A minibinder against a GreA/GreB family elongation factor

The binder covers a surface of strand residues bordered by loops and short stretches of helix, with hydrophobic and charged side chains close together. This surface belongs to a GreA/GreB family elongation factor from Novipirellula, and the sequence may represent just one domain.

Target: MPHRKPIITEHDQTELLQLIEDESVAVIADHRSVDTLKSRLRSAICLPDDRVPDTVIRLGCHVTLSDVTTGNIDMFTLVDPAQADIARGKLSVLSPLGTAILGRHLGQQVRVMIPSGCRTVTIEAIEYRCQQSATATGANTVASV

Starting binder, 71 residues: MSLKELLIELLEKYGVELPENMDEFVEVMEEFAETGKASEKMTSWFDNLSNDDYYDFLNDLMDLFEEYYAQ

Here is the predicted structure of the unmutated complex.
């Protein structure tokens, strides 16, 4: 797959820049995660919110990933670190995986370096604006917060 | 080939109407290529593009500038 530049909405760029400049973030995130996010924000294309395709991951998206090696499926909502809660499916944007997929496009394969090694994941689905549970799940376990 | 000529070819590829002031257009595109941040002038030029086409155009633009200044 050609490596397309990530896209960040103006809202997300503003919020994330404030986040990584905040001294309280330095307490809960290591410097390498913050430096990685700074670099990605610097290289990303920043567009008005209404000009970003709905196939691009932004903060608040519910995302479905598949691990290329294992075939395992992961589903979570990408959130600010203060809202992170793995048990409720909320993944911090400052995590290695969160940082790697922000601004990426549906169908893209993304390599991410995590403490246990290197993972390659495919972005299988992106859902904007949580509205209702999918019809196949009358009881949505992801929405139990 | 000049940067103007390359940009004109890119605009034609996407069916975008040529700006009246190409010197201004080039300056704004160069600023975008350096900053990655779209200005209000850019969005008005590309109002007729779908978000998918706009994304493709901007990626092609970044590739064009990268190639042009690498030589």
């Amino acid at each position: 797959m050609p490596h397309r530049k990530p896209i960040i909405t103006e809202h997300d760029q503003t919020e994330l820049l404030q986040l990584i400049e905040d001294e309280s973030v330095a307490v809960i995130a290591d410097h390498r995660s913050v430096d990685t996010l700074k670099s990605r924000l610097r290289s990303a294309i920043c567009l008005p919110d209404d000009r970003v395709p709905d196939t691009v991951i932004r903060l608040g998206c519910h995302v479905t990933l598949s691990d290329v090696t294992t075939g395992n499926i992961d589903m979570f909502t990408l959130v600010d670190p203060a809202q992170a809660d793995i048990a409720r499916g909320k993944l911090s944007v400052l995590s290695p995986l969160g940082t790697a997929i922000l601004g990426r496009h549906l169908g893209q394969q993304v390599r991410v370096m995590i403490p246990s090694g290197c993972r390659t994941v495919t972005i299988e689905a992106i859902e904007y604006r949580c509205q209702q549970s999918a019809t196949a799940t009358g009881a949505n376990t992801v929405a139990s917060v | 080939m000049s940067l103007k000529e390359l940009l004109i070819e890119l605009l034609e590829k996407y069916g975008v109407e040529l700006p009246e002031n190409m010197d201004e257009f080039v300056e704004v595109m160069e600023e975008f290529a350096e900053t990655g941040k779209a200005s209000e002038k850019m969005t008005s030029w590309f109002d007729n593009l779908s978000n998918d086409d706009y994304y493709d155009f901007l990626n092609d633009l970044m590739d064009l500038f990268e190639e042009y200044y690498a030589q």

All structures and outcomes here are computed, and none has been checked by experiment. Every change is made in the binder, and each mutant is compared with the parent, meaning the best design up to that point.

1. What is the verdict on p.Lys37Ala with p.Ala38Pro? Result: Unfavourable; predicted binding goes down. In the parent's loop, Lys37 grazes the target's Gln13 and Cys46, while Ala38 forms a backbone-to-backbone hydrogen bond with Cys46. The mutant has no reliable pose. Proline lacks an amide hydrogen and restricts the backbone, so it may spoil this pairing, though the loss of lysine could also matter.

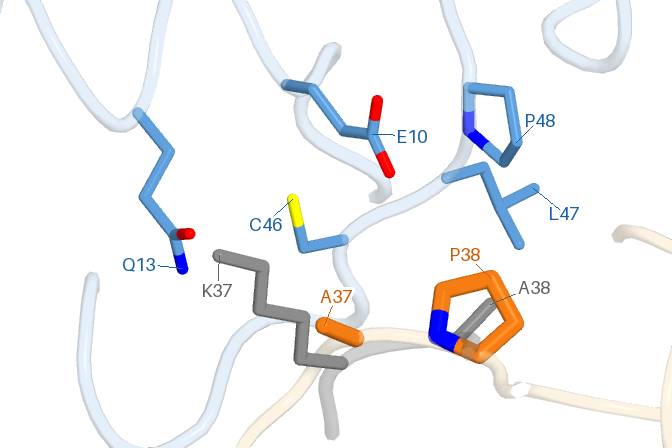
Binder changes p.Lys37Ala and p.Ala38Pro near target Gln13 and Cys46, with old side chains gray, new ones orange and target residues blue. Only one of the repeated predictions is pictured each time, with dashes for its possible hydrogen bonds; the discussion ignores those that don't recur across predictions.

2. If p.Ala38Met is introduced alone, does binding go down? Result: Yes, it is predicted to drop. Methionine could in principle keep alanine's backbone bond to the target's Cys46, yet the mutant cannot be placed with confidence. The loop may have little room for a long side chain so near the target's strand.

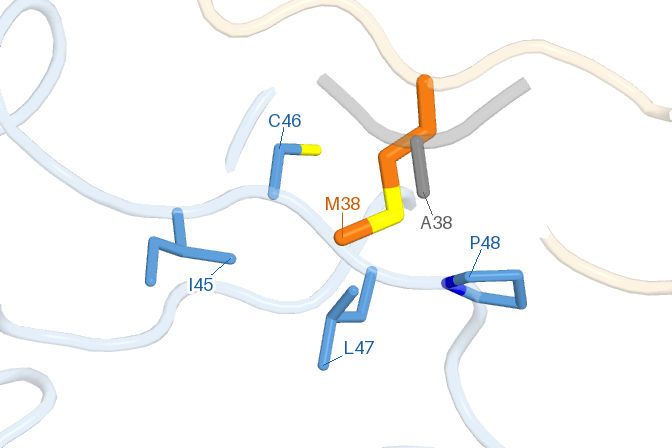
Binder change p.Ala38Met, laid onto the parent's pose, beside target Ile45, Cys46, Leu47 and Pro48.

3. Does p.Tyr55Gln strengthen the binder's hold? Result: No, modelled binding gets weaker. Tyr55, in the binder's fourth helix, rests against the target's Arg4, Ile7, Pro53 and His105. With glutamine, the pose becomes uncertain. A flexible polar side chain probably cannot cover this patch as a broad aromatic ring does.

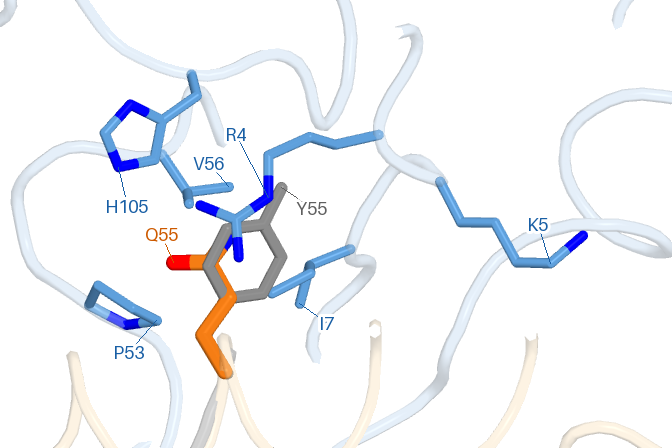
Binder change p.Tyr55Gln, laid onto the parent's pose, among target Arg4, Ile7, Pro53 and His105.

4. With p.Leu58Asp and p.Asn59Leu, is binding tighter, looser or the same? Result: Looser, by prediction. On the fourth helix, Leu58 lies against the target's Ile45 and Leu47, and Asn59 meets Arg4 and hydrogen-bonds to the backbone of Lys5. No dependable pose emerges for the mutant. It puts a charge on a hydrophobic patch and removes a hydrogen-bonding side chain, and either could be costly.

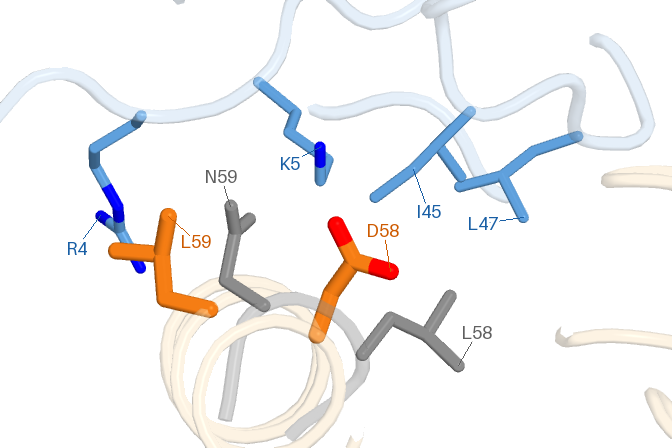
Binder changes p.Leu58Asp and p.Asn59Leu, laid onto the parent's pose, near target Arg4, Lys5, Ile45 and Leu47.

5. Is there reason to worry that p.Lys37Arg with p.Met62Ile will wreck binding? Result: No, the pair is predicted to enhance it. Arg37 only brushes the target's Gln13 and Cys46, as lysine does. On the fourth helix, Ile62 keeps methionine's contact with the target's Lys5 and also reaches Ile45. That added hydrophobic contact is a plausible cause, but neither change is tested alone. Both pass into the new parent.

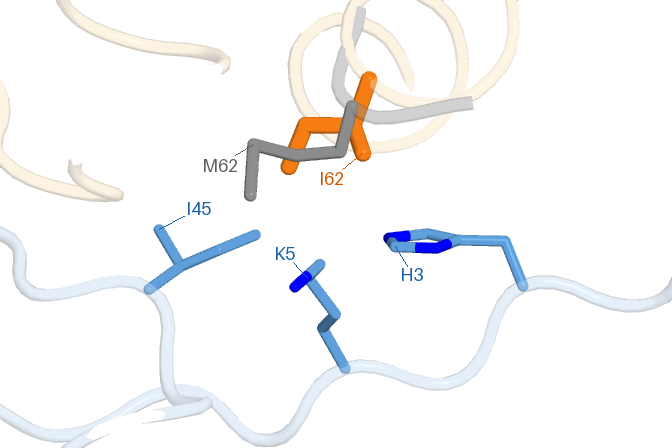
Binder change p.Met62Ile beside target His3, Lys5 and Ile45.

6. How does p.Leu58Lys rate for binding the target? Result: Very unfavourable; computed binding falls sharply. Leu58 sits on the target's Leu47 in this parent, whereas the lysine mutant finds no convincing pose. Burying a charge against a nonpolar surface is expensive, which would fit the earlier aspartate mutant too.

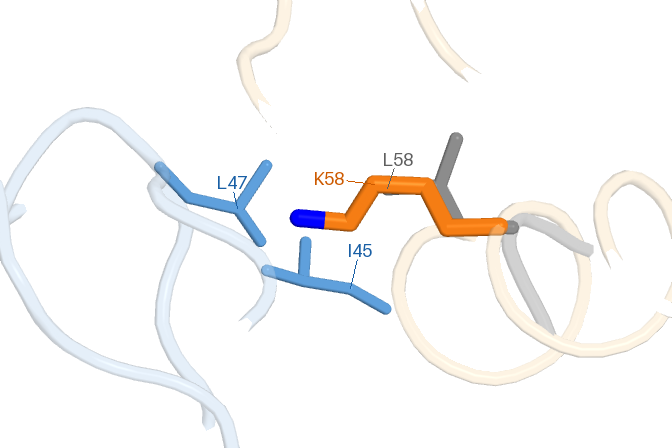
Binder change p.Leu58Lys, laid onto the parent's pose, facing target Ile45 and Leu47.

7. Does binding go down with p.Arg37Glu and p.Asn59Ser? Result: Yes, a drop is predicted. The parent's contacts here are faint: Arg37 with the target's Gln13 and Cys46, and Asn59 with its His3, Lys5 and Ile45. Even so, the mutant's placement is unreliable. Such light contacts do not explain the loss, and the charge reversal cannot be separated from the shortening at position 59.

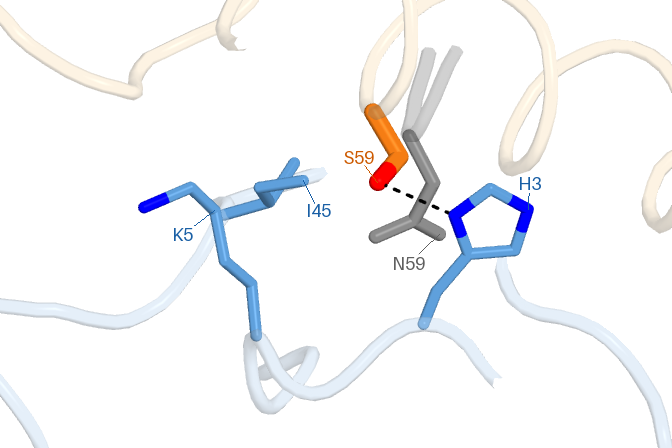
Binder change p.Asn59Ser near target His3, Lys5 and Ile45.

8. Does p.Leu58Ile give the binder a firmer hold? Result: Yes, it greatly strengthens predicted binding. Leucine rests on the target's Leu47, while isoleucine only skims Ile45, so local contacts hardly account for the gain. Elsewhere, binder Phe32 now meets the target's Leu47 and binder Arg37 settles against Cys46. Isoleucine branches closer to the backbone, and that shape may let its neighbours seat better. This mutant becomes the parent.

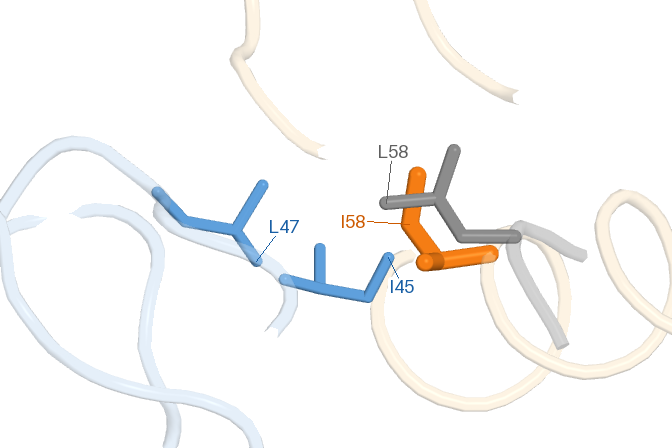
Binder change p.Leu58Ile beside target Ile45 and Leu47.

9. Tighter, looser or the same with p.Thr43Val and p.Tyr54Phe? Result: Tighter, as modelled. In the third helix, Thr43 has no lasting target contact, but valine lies against the target's Pro48. In the fourth, Phe54 keeps tyrosine's contacts with the target's Leu47 and Arg51, although binder Phe32 loses touch with Leu47. Each change removes a hydroxyl, which may suit these nonpolar neighbours, but their separate shares are unknown. Both are carried forward.

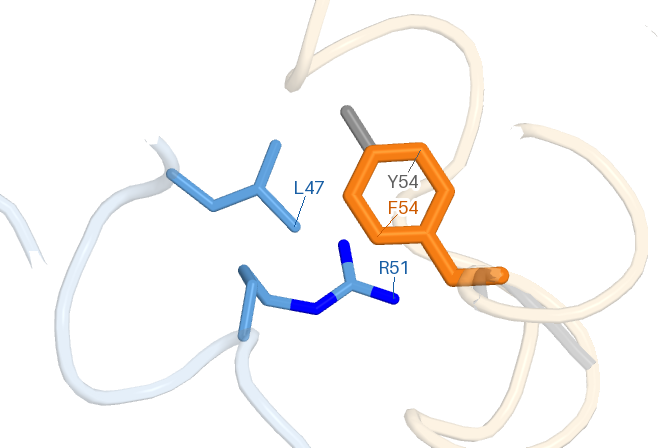
Binder change p.Tyr54Phe against target Leu47 and Arg51.

10. Should p.Ile58Leu with p.Asp63Trp be a worry? Result: Yes, binding is predicted to worsen greatly. In this parent Ile58 contacts the target's Ile45 and Leu47, and leucine does the same. Further along the helix, Asp63 grazes the target's Pro2, while tryptophan finds no stable partner. Binder Ala38 gains a backbone bond to Cys46, and binder Val43 reaches Arg51. The contacts leave the loss unexplained, though restoring leucine undoes an earlier large gain.

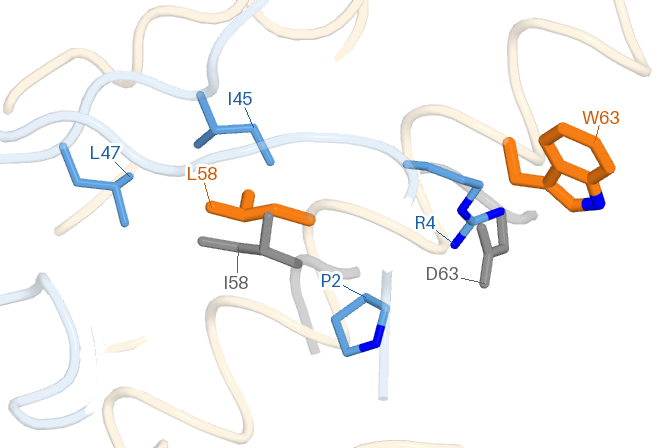
Binder changes p.Ile58Leu and p.Asp63Trp near target Pro2, Arg4, Ile45 and Leu47.

11. What verdict do p.Leu49Asn and p.Asn51Glu earn? Result: Strongly unfavourable; predicted binding goes far down. The backbone of binder Leu49, in a loop, hydrogen-bonds to the target's Arg51. Binder Asn51, early in the fourth helix, bonds to that arginine and to the backbone of Asp50, and nestles against Val52 and Pro53. The mutant has no trustworthy pose. Glutamate is longer and cannot donate a side-chain hydrogen bond, so it may break this network, though the loop change may contribute.

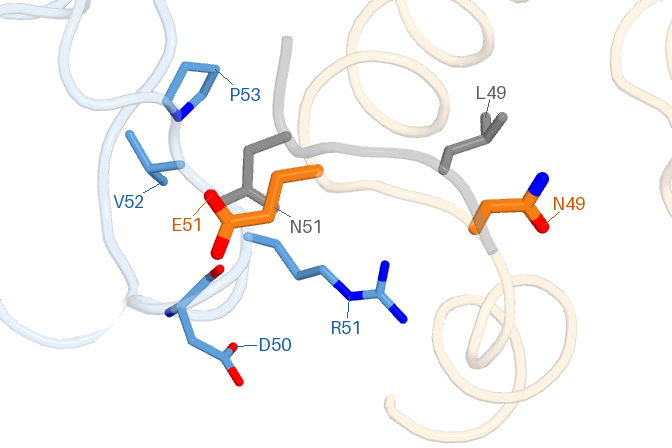
Binder changes p.Leu49Asn and p.Asn51Glu near target Asp50, Arg51, Val52 and Pro53.

12. If p.Ala38Ser and p.Phe54His go in together, does binding fall? Result: Yes, the computed drop is large. Ala38 lightly touches the target's Cys46 and Leu47 in this parent, and serine hydrogen-bonds to the Cys46 backbone. His54 stays against the target's Arg51 and adds a hydrogen bond to it, but gives up phenylalanine's contact with Leu47. The new polar bonds may be poor payment for lost hydrophobic packing, though neither change is isolated.

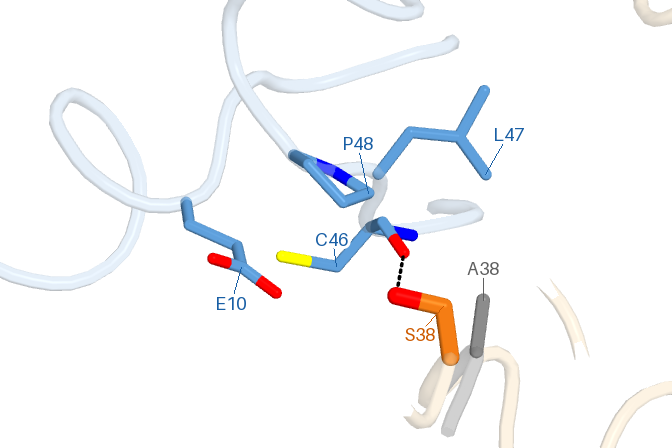
Binder change p.Ala38Ser near target Cys46, Leu47 and Pro48.

13. Do p.Met1Pro and p.Tyr55Val strengthen the hold on the target? Result: No, binding is expected to weaken. Binder position 1 has no consistent target contact with either residue. Val55 keeps the target's Ile7 and Pro53 but falls short of Val56 and His105, which tyrosine reaches. Binder Asn59 also leaves Arg4, while binder Ala38 gains its backbone bond to Cys46. The smaller footprint at position 55 is the likelier cause.

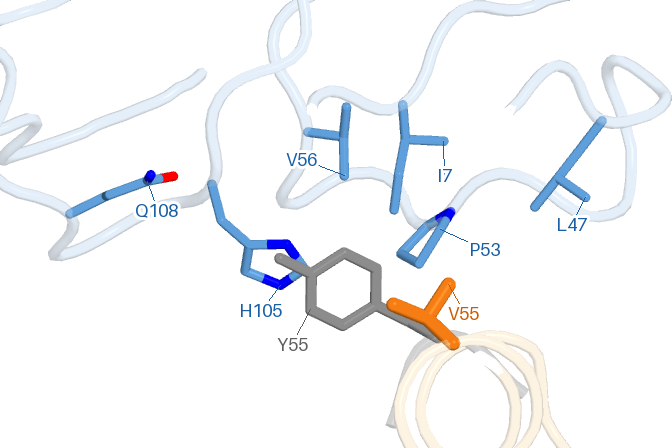
Binder change p.Tyr55Val among target Ile7, Pro53, Val56 and His105.

14. Is binding tighter, looser or the same when p.Tyr55Val is paired with p.Ile58Leu? Result: Predicted to be looser. Val55 again misses the target's Val56 and His105, while Leu58 retains Ile45 and Leu47. The binder gains a salt bridge from Asp56 to the target's Arg4, the Ala38 backbone bond to Cys46 and a Val43 contact with Arg51, without making up the difference. Both changes also occur in other weaker mutants, so either may be responsible.

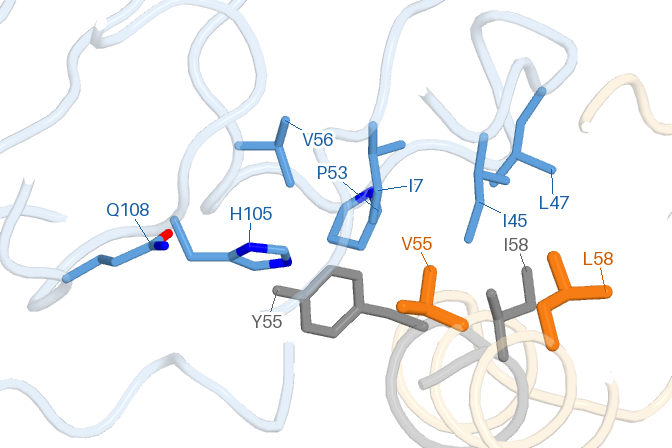
Binder changes p.Tyr55Val and p.Ile58Leu near target Ile7, Ile45, Leu47, Pro53, Val56 and His105.

15. Might p.Ala33Glu with p.Phe46Trp wreck binding? Result: Yes, it is predicted to become much worse. In the second helix, Ala33 just touches the target's Lys5, and glutamate forms no lasting contact. In the third, Trp46 keeps phenylalanine's backbone hydrogen bond to the target's Arg51. Binder Tyr55 loses Val56, while binder Ala38 and Val43 pick up Cys46 and Arg51 respectively. These shifts explain little, though the larger ring could disturb the binder's own packing.

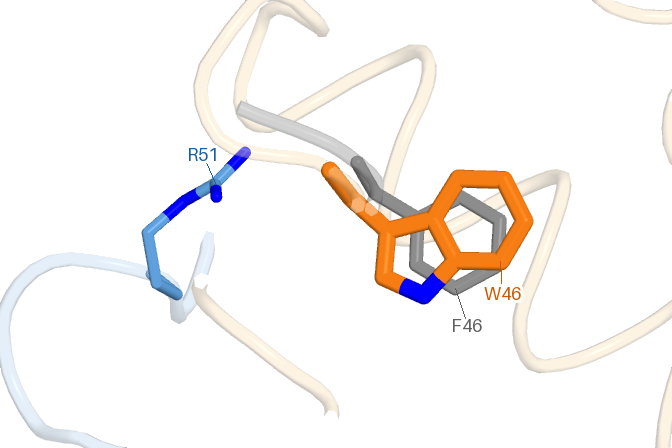
Binder change p.Phe46Trp beside target Arg51.

16. What is the verdict on p.Phe54Gln with p.Ile62Val? Result: Very unfavourable; modelled binding drops steeply. In the parent, Phe54 lies across the target's Leu47 and Arg51, and Ile62 meets its Ile45. The mutant cannot be positioned reliably. Both changes remove nonpolar surface from the same face of the fourth helix, which probably leaves the target's strand poorly covered.

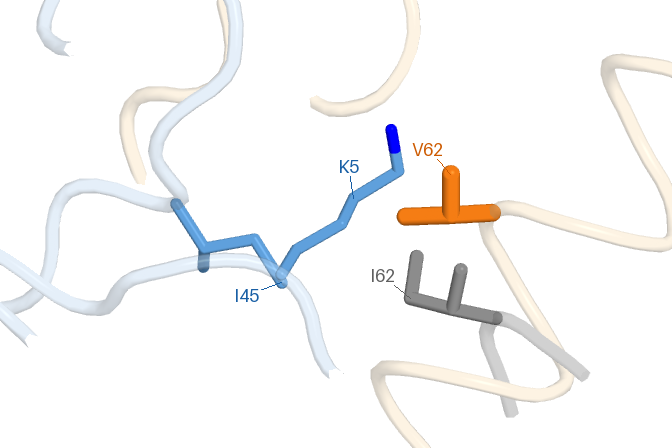
Binder change p.Ile62Val near target Lys5 and Ile45.

17. With p.Phe54Ala alone, does binding go down? Result: Yes, predicted binding falls a long way. Alanine loses the target's Leu47 and scarcely reaches its Arg51. This single change shows how much the prediction depends on the ring, which probably packs against both the leucine and the long stem of the arginine. The histidine and glutamine mutants fit that reading.

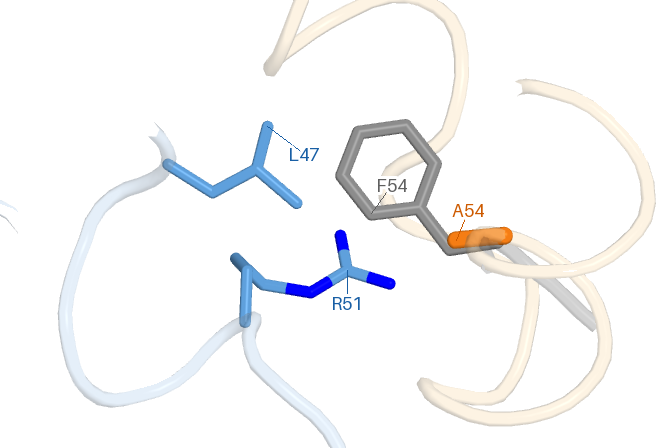
Binder change p.Phe54Ala facing target Leu47 and Arg51.

18. Do p.Asn51Trp and p.Phe54Tyr make the binder hold on more strongly? Result: No, computed binding gets much weaker. The pose shifts. Trp51 contacts the target's Ile7, Leu47, Pro53 and His105 and hydrogen-bonds to His105, but asparagine's bonds to Asp50 and Arg51 are gone. Tyr54 keeps only the target's Leu47. Binder Phe46 and Leu49 lose their backbone bonds to Arg51, binder Tyr55 leaves Pro53, and binder Glu40 approaches the like-charged Asp50. Gains by binder Ala38 at Cys46 and Val43 at Arg51 do not compensate. Since an earlier parent tolerates Tyr54, the bulky tryptophan is the likelier cause.

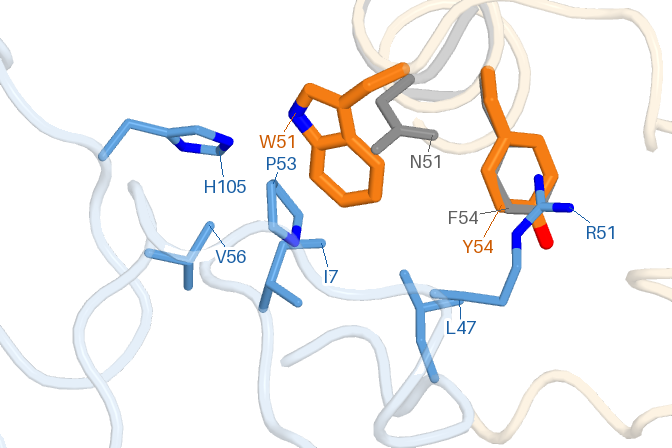
Binder changes p.Asn51Trp and p.Phe54Tyr, with the parent laid onto the new pose, near target Ile7, Leu47, Arg51, Pro53 and His105.

The best design overall is mutant 9, which carries p.Lys37Arg, p.Thr43Val, p.Tyr54Phe, p.Leu58Ile and p.Met62Ile. It is predicted to bind far better than the starting binder, and its interface is modelled with confidence.

Final binder: MSLKELLIELLEKYGVELPENMDEFVEVMEEFAETGRASEKMVSWFDNLSNDDFYDFINDLIDLFEEYYAQ

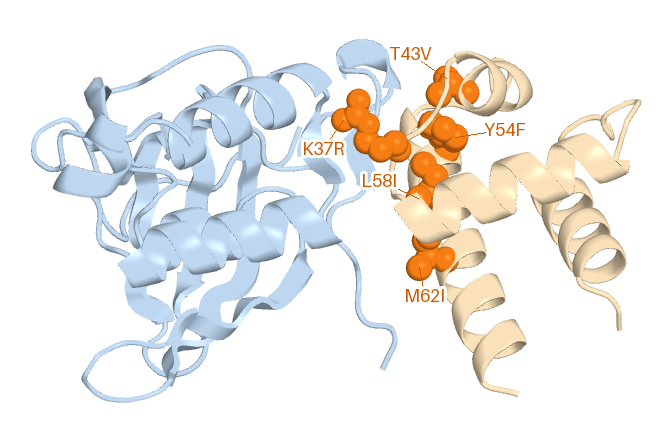
The whole final complex, with the target pale blue, the binder pale orange and side chains that differ from the start as orange spheres.

What does this target want from a binder? The predictions favour closely fitting hydrophobic side chains over its Ile45 and Leu47, supplied by binder Phe32, Phe54, Ile58 and Ile62. Single changes give the clearest guidance: isoleucine over leucine at 58, a ring at 54, and tyrosine at 55, which spans the target's Ile7, Pro53, Val56 and His105. Binder Val43 covers the target's Pro48, although its benefit, like those of Arg37 and Ile62, is seen only in a pair of changes.

Around that centre, the predictions favour keeping the polar contacts in place. Binder Asn51 bonds to the target's Asp50 and Arg51, and the backbones of binder Phe46 and Leu49 also hold that arginine. In the binder's loop, Gly36 pairs with the backbone of the target's Cys46, Arg37 rests on Cys46 and hydrogen-bonds to Gln13, and position 38 does best as a small alanine.

The predictions argue against a charge at binder position 58, small or polar replacements for the rings at 54 and 55, and extra bulk at 38 and probably at 51. An added hydrogen bond or salt bridge is no guarantee of progress, since several mutants gain one and are still predicted to bind worse.